# Substitutions in an antibody Fv modelled against a thioredoxin domain-containing protein

The starting design was an antibody Fv that sat, through its heavy-chain loops, against two helical stretches of a thioredoxin domain-containing protein from Micrococcales. All structures were computed, and the effect of each sequence change was inferred from them rather than measured.

Target: MDLMTPAGAEHPVVAELGITPGTAATFVQLSSRFCRPCRAAHQVLERVAATTPGVVHVDVDVSDHLALGERLDVRATPTVLVLDADGVERARVVGAPTFAQARAAVAALSTR

Starting design: VH: QVQLQESGPGLVKPSETLSLTCTVSGFSISDYSWHWVRQAPGKGLEWLGVIYILGNTRYNTPFTSRLTISVDTSKNQFSLKLSSVTAADTAVYYCARRDELYLDHWGQGTLVTVSS VL: EIVLTQSPDFQSVTPKEKVTITCRASQSVRTNLHWYQQKPDQSPKLLIKHASTLESGIPSRFSGSGSGTDFTLTINSLEAEDAATYYCQQHYSLQWTFGQGTKLEIK

Co-folded model of the target and the binder:
């Protein structure tokens, strides 16, 4: 029996959110209070999740979770973590992605 | 330094609601997930449930109809309510902090006895 | 539900002996298996994480191994302070479970 190694393990800090990873991708958006680009990112990523099978979007307000933001090395908001089906961070986007960019990120995970 | 302290009544009557609070110091409660675990006298550890960073909860299956875990961020506390208790709910109740994938800090535990 | 079965339930031990405790999972938990130590009248304490990684401050006489369904906790030269109950715990499922515990007592 071939067992999964720790190197492919779920993102340990993101696991504390208690979310089930999307079968295609998970976008973990780190936002702050009173942030217009965060609202734009939210709208884009909600639309990607709604129109793309297996995509999950979670928006976390790091203003309420300062130590979490530090553990994730969030230096600007929005920051979007892109997780694969195993919950492993495969990419990180600083700023609000466009719809095309978010969809390209999902497509990139399927080639791996 | 992180410290957790359970508090609440030590005696609860059958059919009533067991209510406990865990007071957290050293960190903001909003930055971690928080668990309740209990241990009946002379028995092993039993996981009850978790409240995650975003406020969503997950309860061990036998407790889904009776258990509520909640957070009060203004007091830096989280709480457990277990309804319709019986003698089988007599146990030491522990609160614990989750760091990543494991419970790294535990409260001292508080004994709750369910008795007429 | 993933059931964790520890063996033995109880062991009387002599200082300086090597002690081995096992934990068997009812299905694969990969390496998402942790060990806790609970001394009499104390709270549990994290001992080993991810099957084999010692928690900070834990003496090197403790070690863990295994993956999948079969896991082992080893104490290579038992000290009197190691008399405690040891629990394995899996986090592979979102419904966490503990093993029933293994109690070590000093002869």
């Amino acid at each position: 029996m071939d067992l999964m190694t720790p190197a492919g393990a779920e993102h340990p800090v993101v696991a504390e959110l208690g979310i089930t990873p999307g079968t295609a991708a998970t976008f973990v958006q780190l936002s702050s209070r009173f942030c217009r680009p965060c609202r734009a990112a939210h709208q884009v990523l909600e639309r990607v999740a709604a129109t793309t099978p297996g995509v999950v979007h979670v928006d976390v307000d790091v203003s309420d979770h300062l130590a979490l933001g530090e553990r994730l090395d969030v230096r600007a908001t929005p920051t979007v973590l892109v997780l694969d089906a195993d919950g492993v961070e495969r990419a990180r986007v600083v700023g609000a992605p466009t719809f095309a960019q978010a969809r390209a990120a999902v497509a990139a995970l399927s080639t791996r | 330094q992180v410290q957790l302290q359970e508090s609440g009544p030590g005696l609860v009557k059958p059919s009533e609601t067991l209510s406990l609070t865990c007071t957290v110091s050293g960190f903001s409660i909003s930055d971690y997930s928080w668990h309740w675990v209990r241990q009946a006298p002379g028995k092993g550890l039993e996981w009850l449930g978790v409240i995650y960073i975003l406020g969503n909860t997950r309860y061990n299956t036998p407790f889904t109809s009776r258990l509520t875990i909640s957070v009060d961020t203004s007091k830096n506390q989280f709480s457990l309510k277990l309804s319709s208790v019986t003698a089988a709910d007599t146990a030491v109740y522990y609160c614990a902090r989750r760091d990543e994938l494991y419970l790294d800090h535990w409260g001292q535990g508080t004994l709750v006895t369910v008795s007429s | 539900e993933i059931v964790l079965t520890q063996s033995p339930d109880f062991q009387s031990v002599t200082p300086k002996e090597k002690v081995t405790i096992t934990c068997r999972a009812s299905q694969s938990v990969r390496t998402n298996l942790h060990w806790y130590q609970q001394k009499p009248d104390q709270s549990p304490k994290l001992l080993i994480k991810h099957a084999s990684t010692l928690e900070s401050g834990i003496p090197s006489r403790f070690s863990g191994s295994g993956s999948g369904t079969d896991f082992t906790l080893t104490i290579n030269s038992l000290e009197a302070e190691d008399a405690a109950t040891y629990y394995c715990q899996q986090h592979y499922s979102l419904q966490w479970t503990f093993g029933q515990g293994t109690k070590l007592e000093i002869k």

Binder residues carry H: (heavy) or L: (light) and are numbered sequentially along each chain; unprefixed residues belong to the target. The parent sequence is the best design at each point.

In CDR-H1, H:Asp31 hydrogen-bonded to the backbone of Leu66, Ala67 and Leu68. In CDR-H2, H:Tyr52, H:Ile53 and H:Leu54 gathered around Leu17. In CDR-H3, H:Glu100 rested on Pro12, and H:Asp99 lay near the similarly charged Glu16.

## H:Lys52 and H:Phe101

With lysine in place of H:Tyr52 and phenylalanine in place of H:Leu101, predicted affinity fell sharply from the parent's. The tyrosine had covered Glu16, Leu17 and Gly18, while the leucine only grazed Ala15. No reliable pose emerged, perhaps because a flexible cation replaced a flat packing surface.

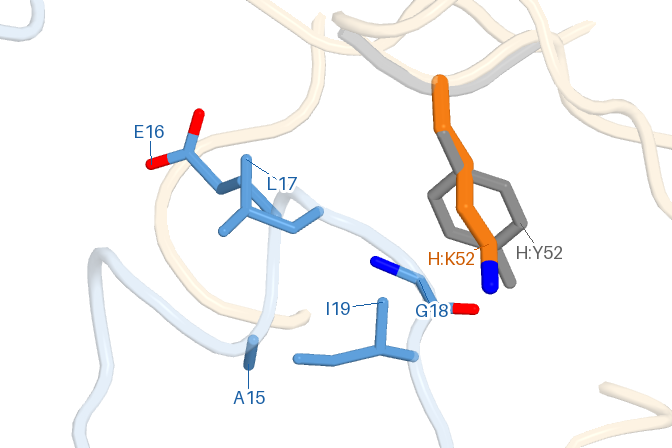
Lysine (orange) in place of H:Tyr52 (gray) is overlaid on the parent pose beside target Ala15 to Ile19 (blue). Throughout, dashed lines are the polar contacts of just the one model drawn; the text follows the consensus of the predictions, so the two can differ.

## H:Glu33, H:Ser99, L:Val28 and L:Lys30

Glutamate, serine, valine and lysine in place of H:Ser33, H:Asp99, L:Ser28 and L:Arg30, respectively, appeared to hurt predicted binding badly. H:Ser33 had hydrogen-bonded to the Glu16 backbone, whereas neither light-chain residue made steady contact. The pose was uncertain, but Glu16 may have repelled the new glutamate.

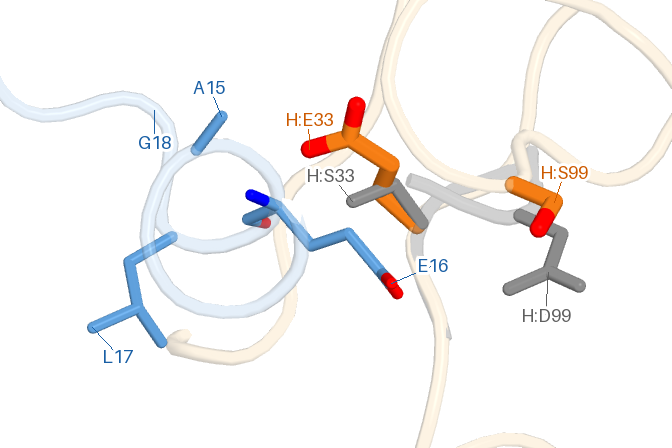
H:Glu33 and H:Ser99 are overlaid on the parent pose near Ala15 to Gly18.

## H:Asn52, H:Leu53, H:Asn99 and H:Leu100

Between the parent and a variant with asparagine in place of H:Tyr52 and H:Asp99 and leucine in place of H:Ile53 and H:Glu100, the parent was by far the better predicted binder. H:Ile53 had bridged Glu16 and Leu17 to His65 and Leu68. The variant could not be placed reliably, and no single cause was identifiable.

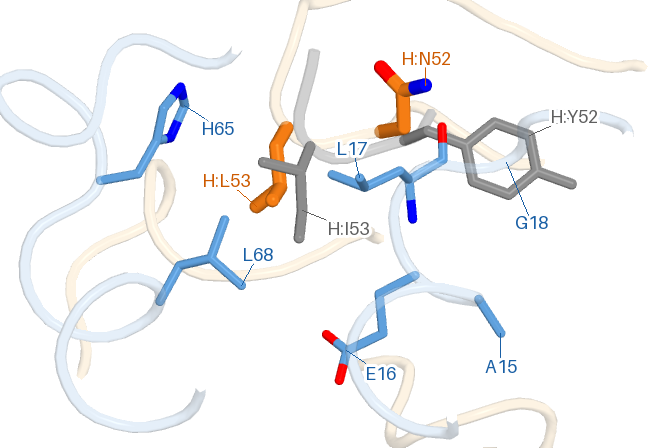
H:Leu53 and H:Asn52 are overlaid on the parent pose near Leu17, His65 and Leu68.

## H:Ser54

Versus the parent, serine in place of H:Leu54 gave a much weaker predicted binder. Leucine had packed against Leu17 and Val60. A small hydroxyl side chain probably could not cover this nonpolar patch, though the new pose was unresolved.

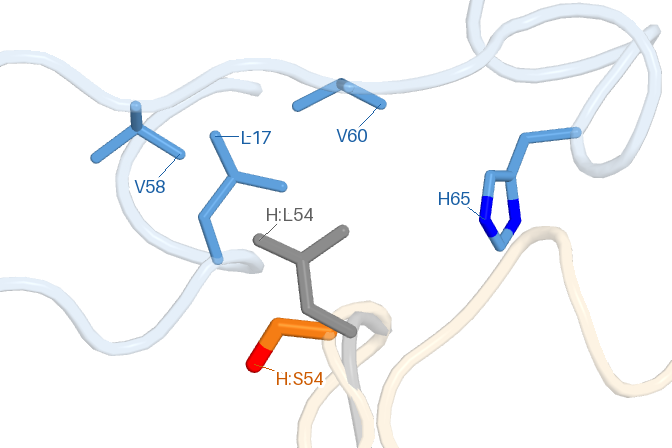
H:Ser54 is overlaid on the parent pose near Leu17, Val58 and Val60.

## H:Tyr30, H:Ser31, H:Arg32 and H:Phe100

Once tyrosine, serine, arginine and phenylalanine stood in place of H:Ser30, H:Asp31, H:Tyr32 and H:Glu100, expected affinity was lower. No dependable pose formed. Losing the aspartate's hydrogen bonds may have contributed, as may putting a positive charge where H:Tyr32 had leaned on Arg71.

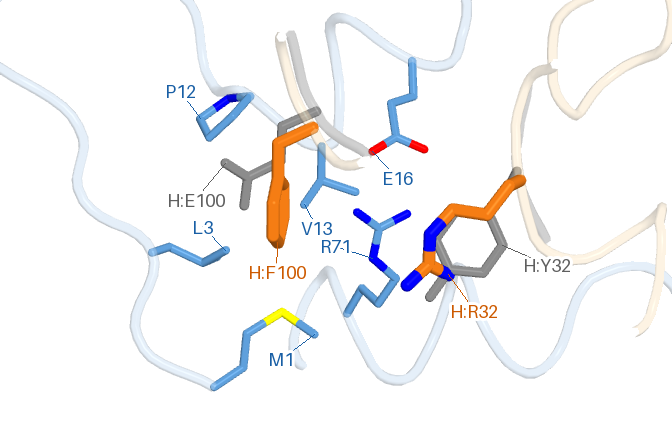
H:Phe100 and H:Arg32 are shown with Pro12, Glu16 and Arg71.

## H:His33 and H:Tyr53

Following histidine in place of H:Ser33 and tyrosine in place of H:Ile53, computed affinity dropped steeply. Both original residues had contacted Glu16. The larger rings may have crowded that helix, although their placement was uncertain.

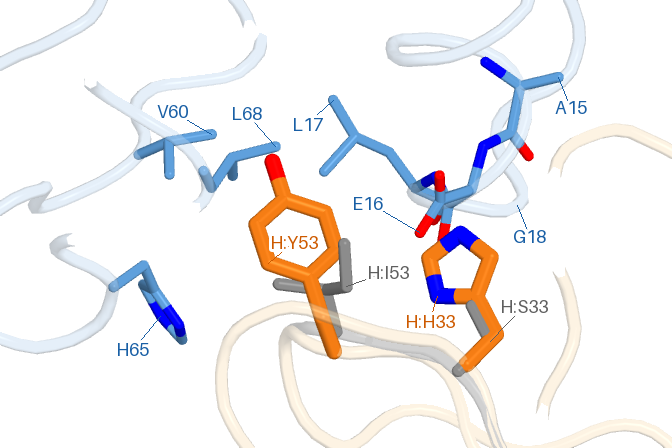
H:Tyr53 and H:His33 are overlaid on the parent pose near Glu16, Leu17 and His65.

## H:Glu52 and H:Trp100

Glutamate in place of H:Tyr52 with tryptophan in place of H:Glu100 seemed very damaging to modelled binding. The variant found no convincing pose. An acid replacing the ring beside Glu16 was plausibly repelled, and tryptophan may have been too bulky against Pro12.

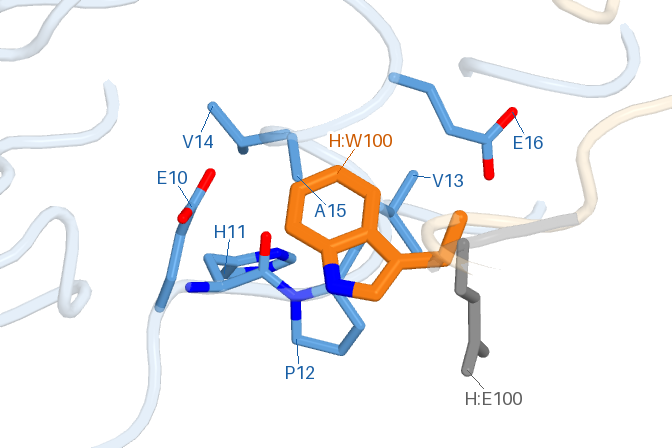
H:Trp100 is overlaid on the parent pose beside Glu10 to Glu16.

## H:Gly30 and H:Lys33

Given glycine in place of H:Ser30 and lysine in place of H:Ser33, the prediction strongly preferred the parent. The serines had hydrogen-bonded to His65 and Glu16, respectively, and the new contacts were undetermined. Glycine may have loosened the loop, or lysine may have lacked room.

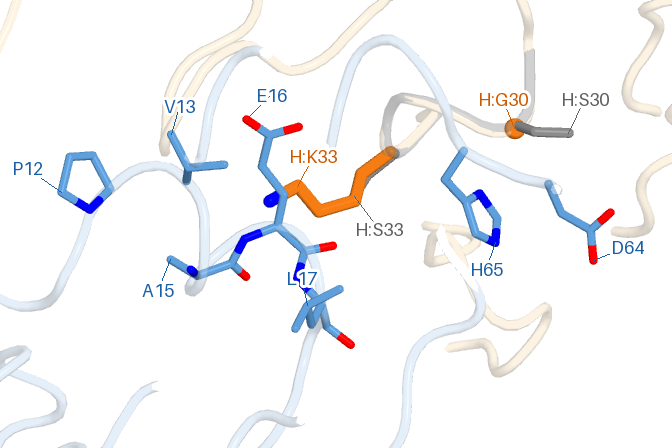
H:Lys33 and H:Gly30 are overlaid on the parent pose near Glu16 and His65.

## H:Asp52, H:Gln53, H:Val99 and L:Tyr30

Relative to the parent, aspartate, glutamine, valine and tyrosine in place of H:Tyr52, H:Ile53, H:Asp99 and L:Arg30 made a far weaker predicted binder. Its pose was unreliable, possibly because two side chains that had packed around Leu17 became much more polar.

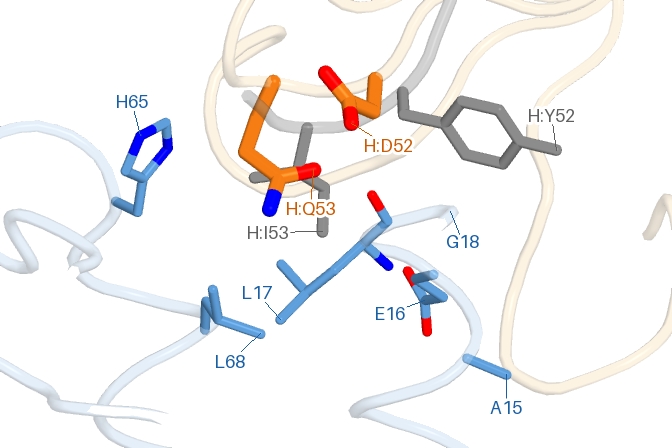
H:Gln53 and H:Asp52 are overlaid on the parent pose near Glu16, Leu17 and Leu68.

## H:Phe54

With phenylalanine in place of H:Leu54, expected affinity was much lower. As with serine, no trustworthy pose remained. Hydrophobicity alone therefore seemed insufficient, and the patch at Leu17 and Val60 probably suited leucine's size and shape.

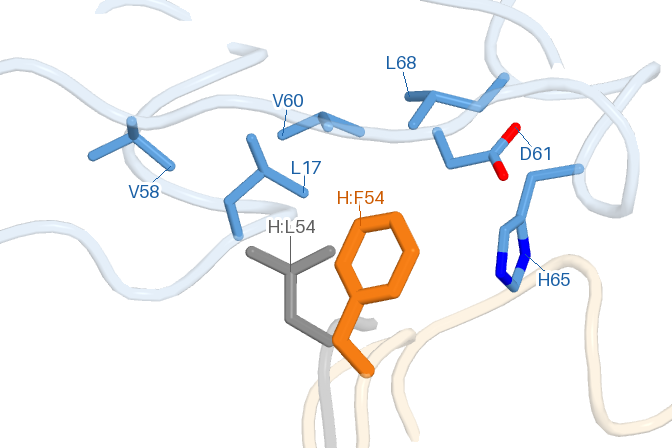
H:Phe54 is shown with Leu17, Val60 and His65.

## H:Thr31

Predicted affinity decreased greatly with threonine in place of H:Asp31. Aspartate had packed against His65 and Ala67 while bonding to the backbone of Leu66 to Leu68, as a carboxylate does when capping a helix's start. The variant's pose was unsettled, suggesting that neutral threonine could not supply this anchor.

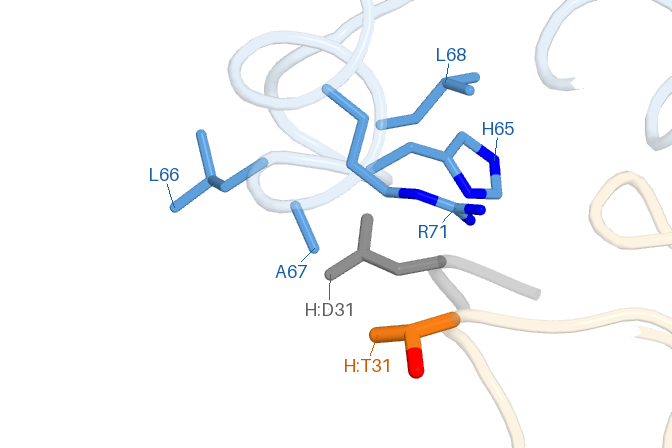
H:Thr31 is shown with His65 to Leu68 and Arg71.

## H:Ile98 and L:Lys30

Isoleucine in place of H:Arg98 with lysine in place of L:Arg30 appeared to help predicted binding, and this variant became the parent sequence. H:Arg98 had only brushed Ala15 and Glu16, whereas isoleucine packed against Glu16. The pose shifted, so that H:Ser33 also pressed on Glu16, while H:Ile53 left Leu68 and H:Asn56 lost its hydrogen bond to the Leu17 backbone. Neither light-chain residue made steady contact, so closer packing on Glu16 was a plausible explanation, though the substitutions were not separated.

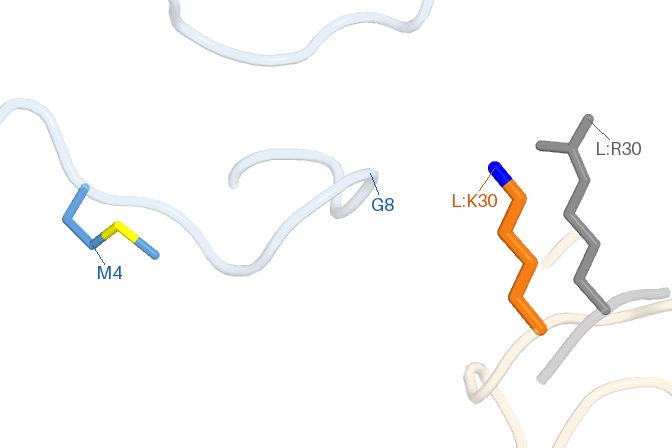
L:Lys30 is shown with Met4 and Gly8.

## H:Asn30, H:Asn98, H:Leu100 and H:Thr101

Between the new parent and a variant with asparagine in place of H:Ser30 and H:Ile98, leucine in place of H:Glu100 and threonine in place of H:Leu101, the parent was predicted to bind far better. H:Asn98 hydrogen-bonded to Glu16 instead of packing against it, and the other substituted positions kept their contacts with His65 or Pro12. H:Ser33 and H:Tyr52 also stopped packing against Glu16, and H:Asp31 lost its bond to Ala67. These losses apparently outweighed the contacts that H:Ile53 and H:Asn56 regained.

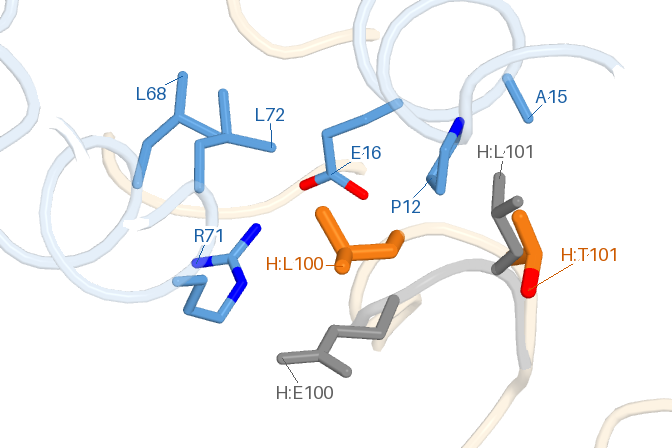
H:Leu100 and H:Thr101 are shown near Pro12 and Glu16, with the parent overlaid on the new pose.

## H:Asp32 and H:Tyr101

Versus the parent, aspartate in place of H:Tyr32 with tyrosine in place of H:Leu101 gave a much weaker modelled binder. The original residues had rested on Arg71 and Pro12, respectively. No clear pose emerged, so any attraction between aspartate and Arg71 seemingly failed to compensate for disturbed packing.

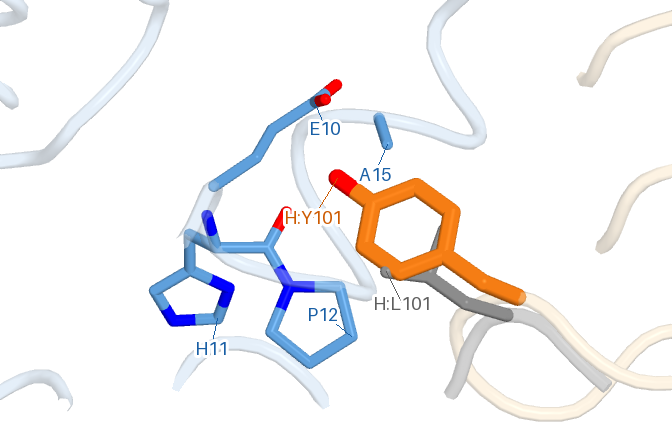
H:Tyr101 is overlaid on the parent pose near Glu10, Pro12 and Ala15.

## H:Asn30, H:Phe52, H:Leu99 and L:Arg30

Once asparagine, phenylalanine, leucine and arginine stood in place of H:Ser30, H:Tyr52, H:Asp99 and L:Lys30, predicted affinity was higher, and all four were carried forward. H:Asn30 kept the backbone bond to His65, H:Phe52 covered Ala15, Leu17 and Gly18, and L:Arg30 grazed Glu10. H:Leu99 gave up a salt bridge to Arg71 but removed a negative charge beside Glu16, possibly a favorable trade.

In the shifted pose, H:Ile53 regained Leu68, H:Asn56 bonded to Leu17 again and L:Leu94 reached Gly18, while H:Ser33 lost its Glu16 contacts and H:Leu101 left Pro12. No substitution could be credited alone.

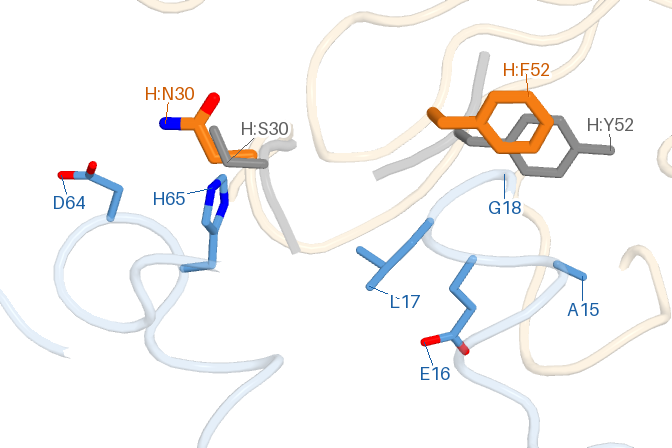
H:Phe52 and H:Asn30 are shown with Ala15 to Gly18, Asp64 and His65.

## H:Tyr31

Computed affinity fell far below the parent's with tyrosine in place of H:Asp31. Tyrosine retained only the packing against Ala67, and both H:Asn30 and H:Ile53 lost their contacts with His65. As with threonine, loss of the helix-capping carboxylate was the likely cause.

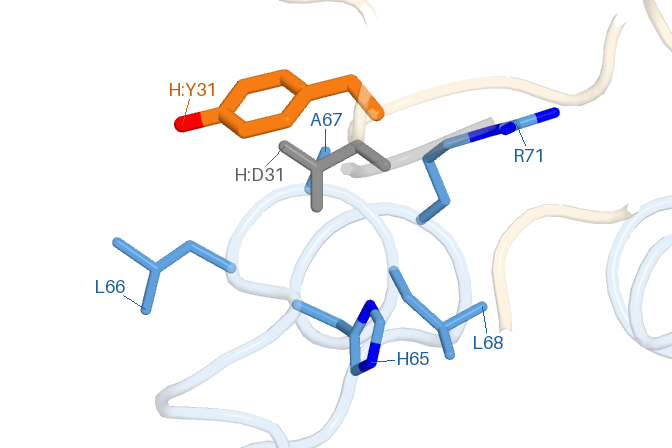
H:Tyr31 is shown with His65 to Leu68 and Arg71.

## H:Thr101

Threonine in place of H:Leu101 appeared to improve predicted binding and was retained. Leucine had lightly touched Glu10 and Ala15, and threonine only skimmed Ala15, so the contacts did not explain the gain.

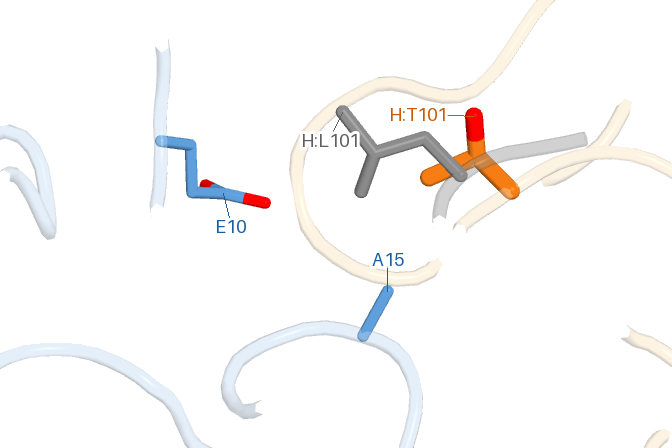
H:Thr101 is shown with Glu10 and Ala15.

## The resulting design

This last variant was the best overall, with far better predicted binding than the start. It differed from the start by H:Asn30, H:Phe52, H:Ile98, H:Leu99 and H:Thr101. In its confidently modelled interface, H:Leu99 lay against Arg71 and H:Leu54 against Val60 and His65.

Final design: VH: QVQLQESGPGLVKPSETLSLTCTVSGFSINDYSWHWVRQAPGKGLEWLGVIFILGNTRYNTPFTSRLTISVDTSKNQFSLKLSSVTAADTAVYYCARILETYLDHWGQGTLVTVSS VL: EIVLTQSPDFQSVTPKEKVTITCRASQSVRTNLHWYQQKPDQSPKLLIKHASTLESGIPSRFSGSGSGTDFTLTINSLEAEDAATYYCQQHYSLQWTFGQGTKLEIK

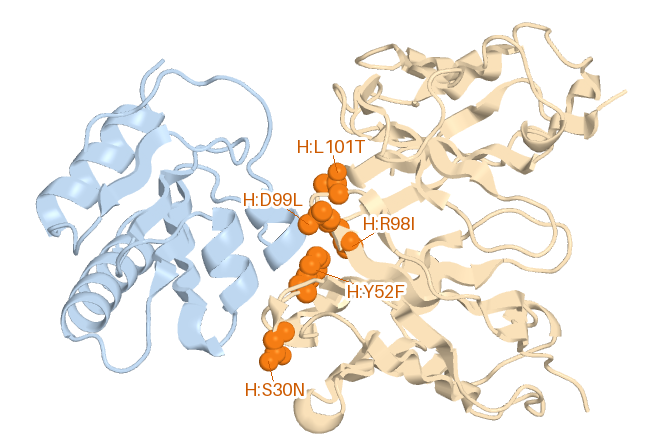
The final complex is shown with the target pale blue, the binder pale orange and side chains differing from the start as orange spheres.

## What the predictions favored

The clearest preferences, each tested by single substitutions, were for H:Asp31 against the backbone of Leu66 to Leu68 and for medium-sized, aliphatic H:Leu54 beside Val60. Threonine or tyrosine at the former, and serine or phenylalanine at the latter, were strongly disfavored. At the interface edge, the smaller, polar H:Thr101 was preferred to leucine.

Combined substitutions gave more tentative support for an aromatic ring at H:52 over Leu17 and Gly18, H:Ile53 bridging the two helical stretches, small H:Ser33 beside the Glu16 backbone, H:Tyr32 against Arg71, and nonpolar side chains at H:98 and H:99. Every variant replacing H:Glu100 also fared worse, though always alongside other changes. Overall, the predictions favored snug, uncharged packing around Glu16 and Leu17, avoiding charge at H:52 and charge or bulk at H:33.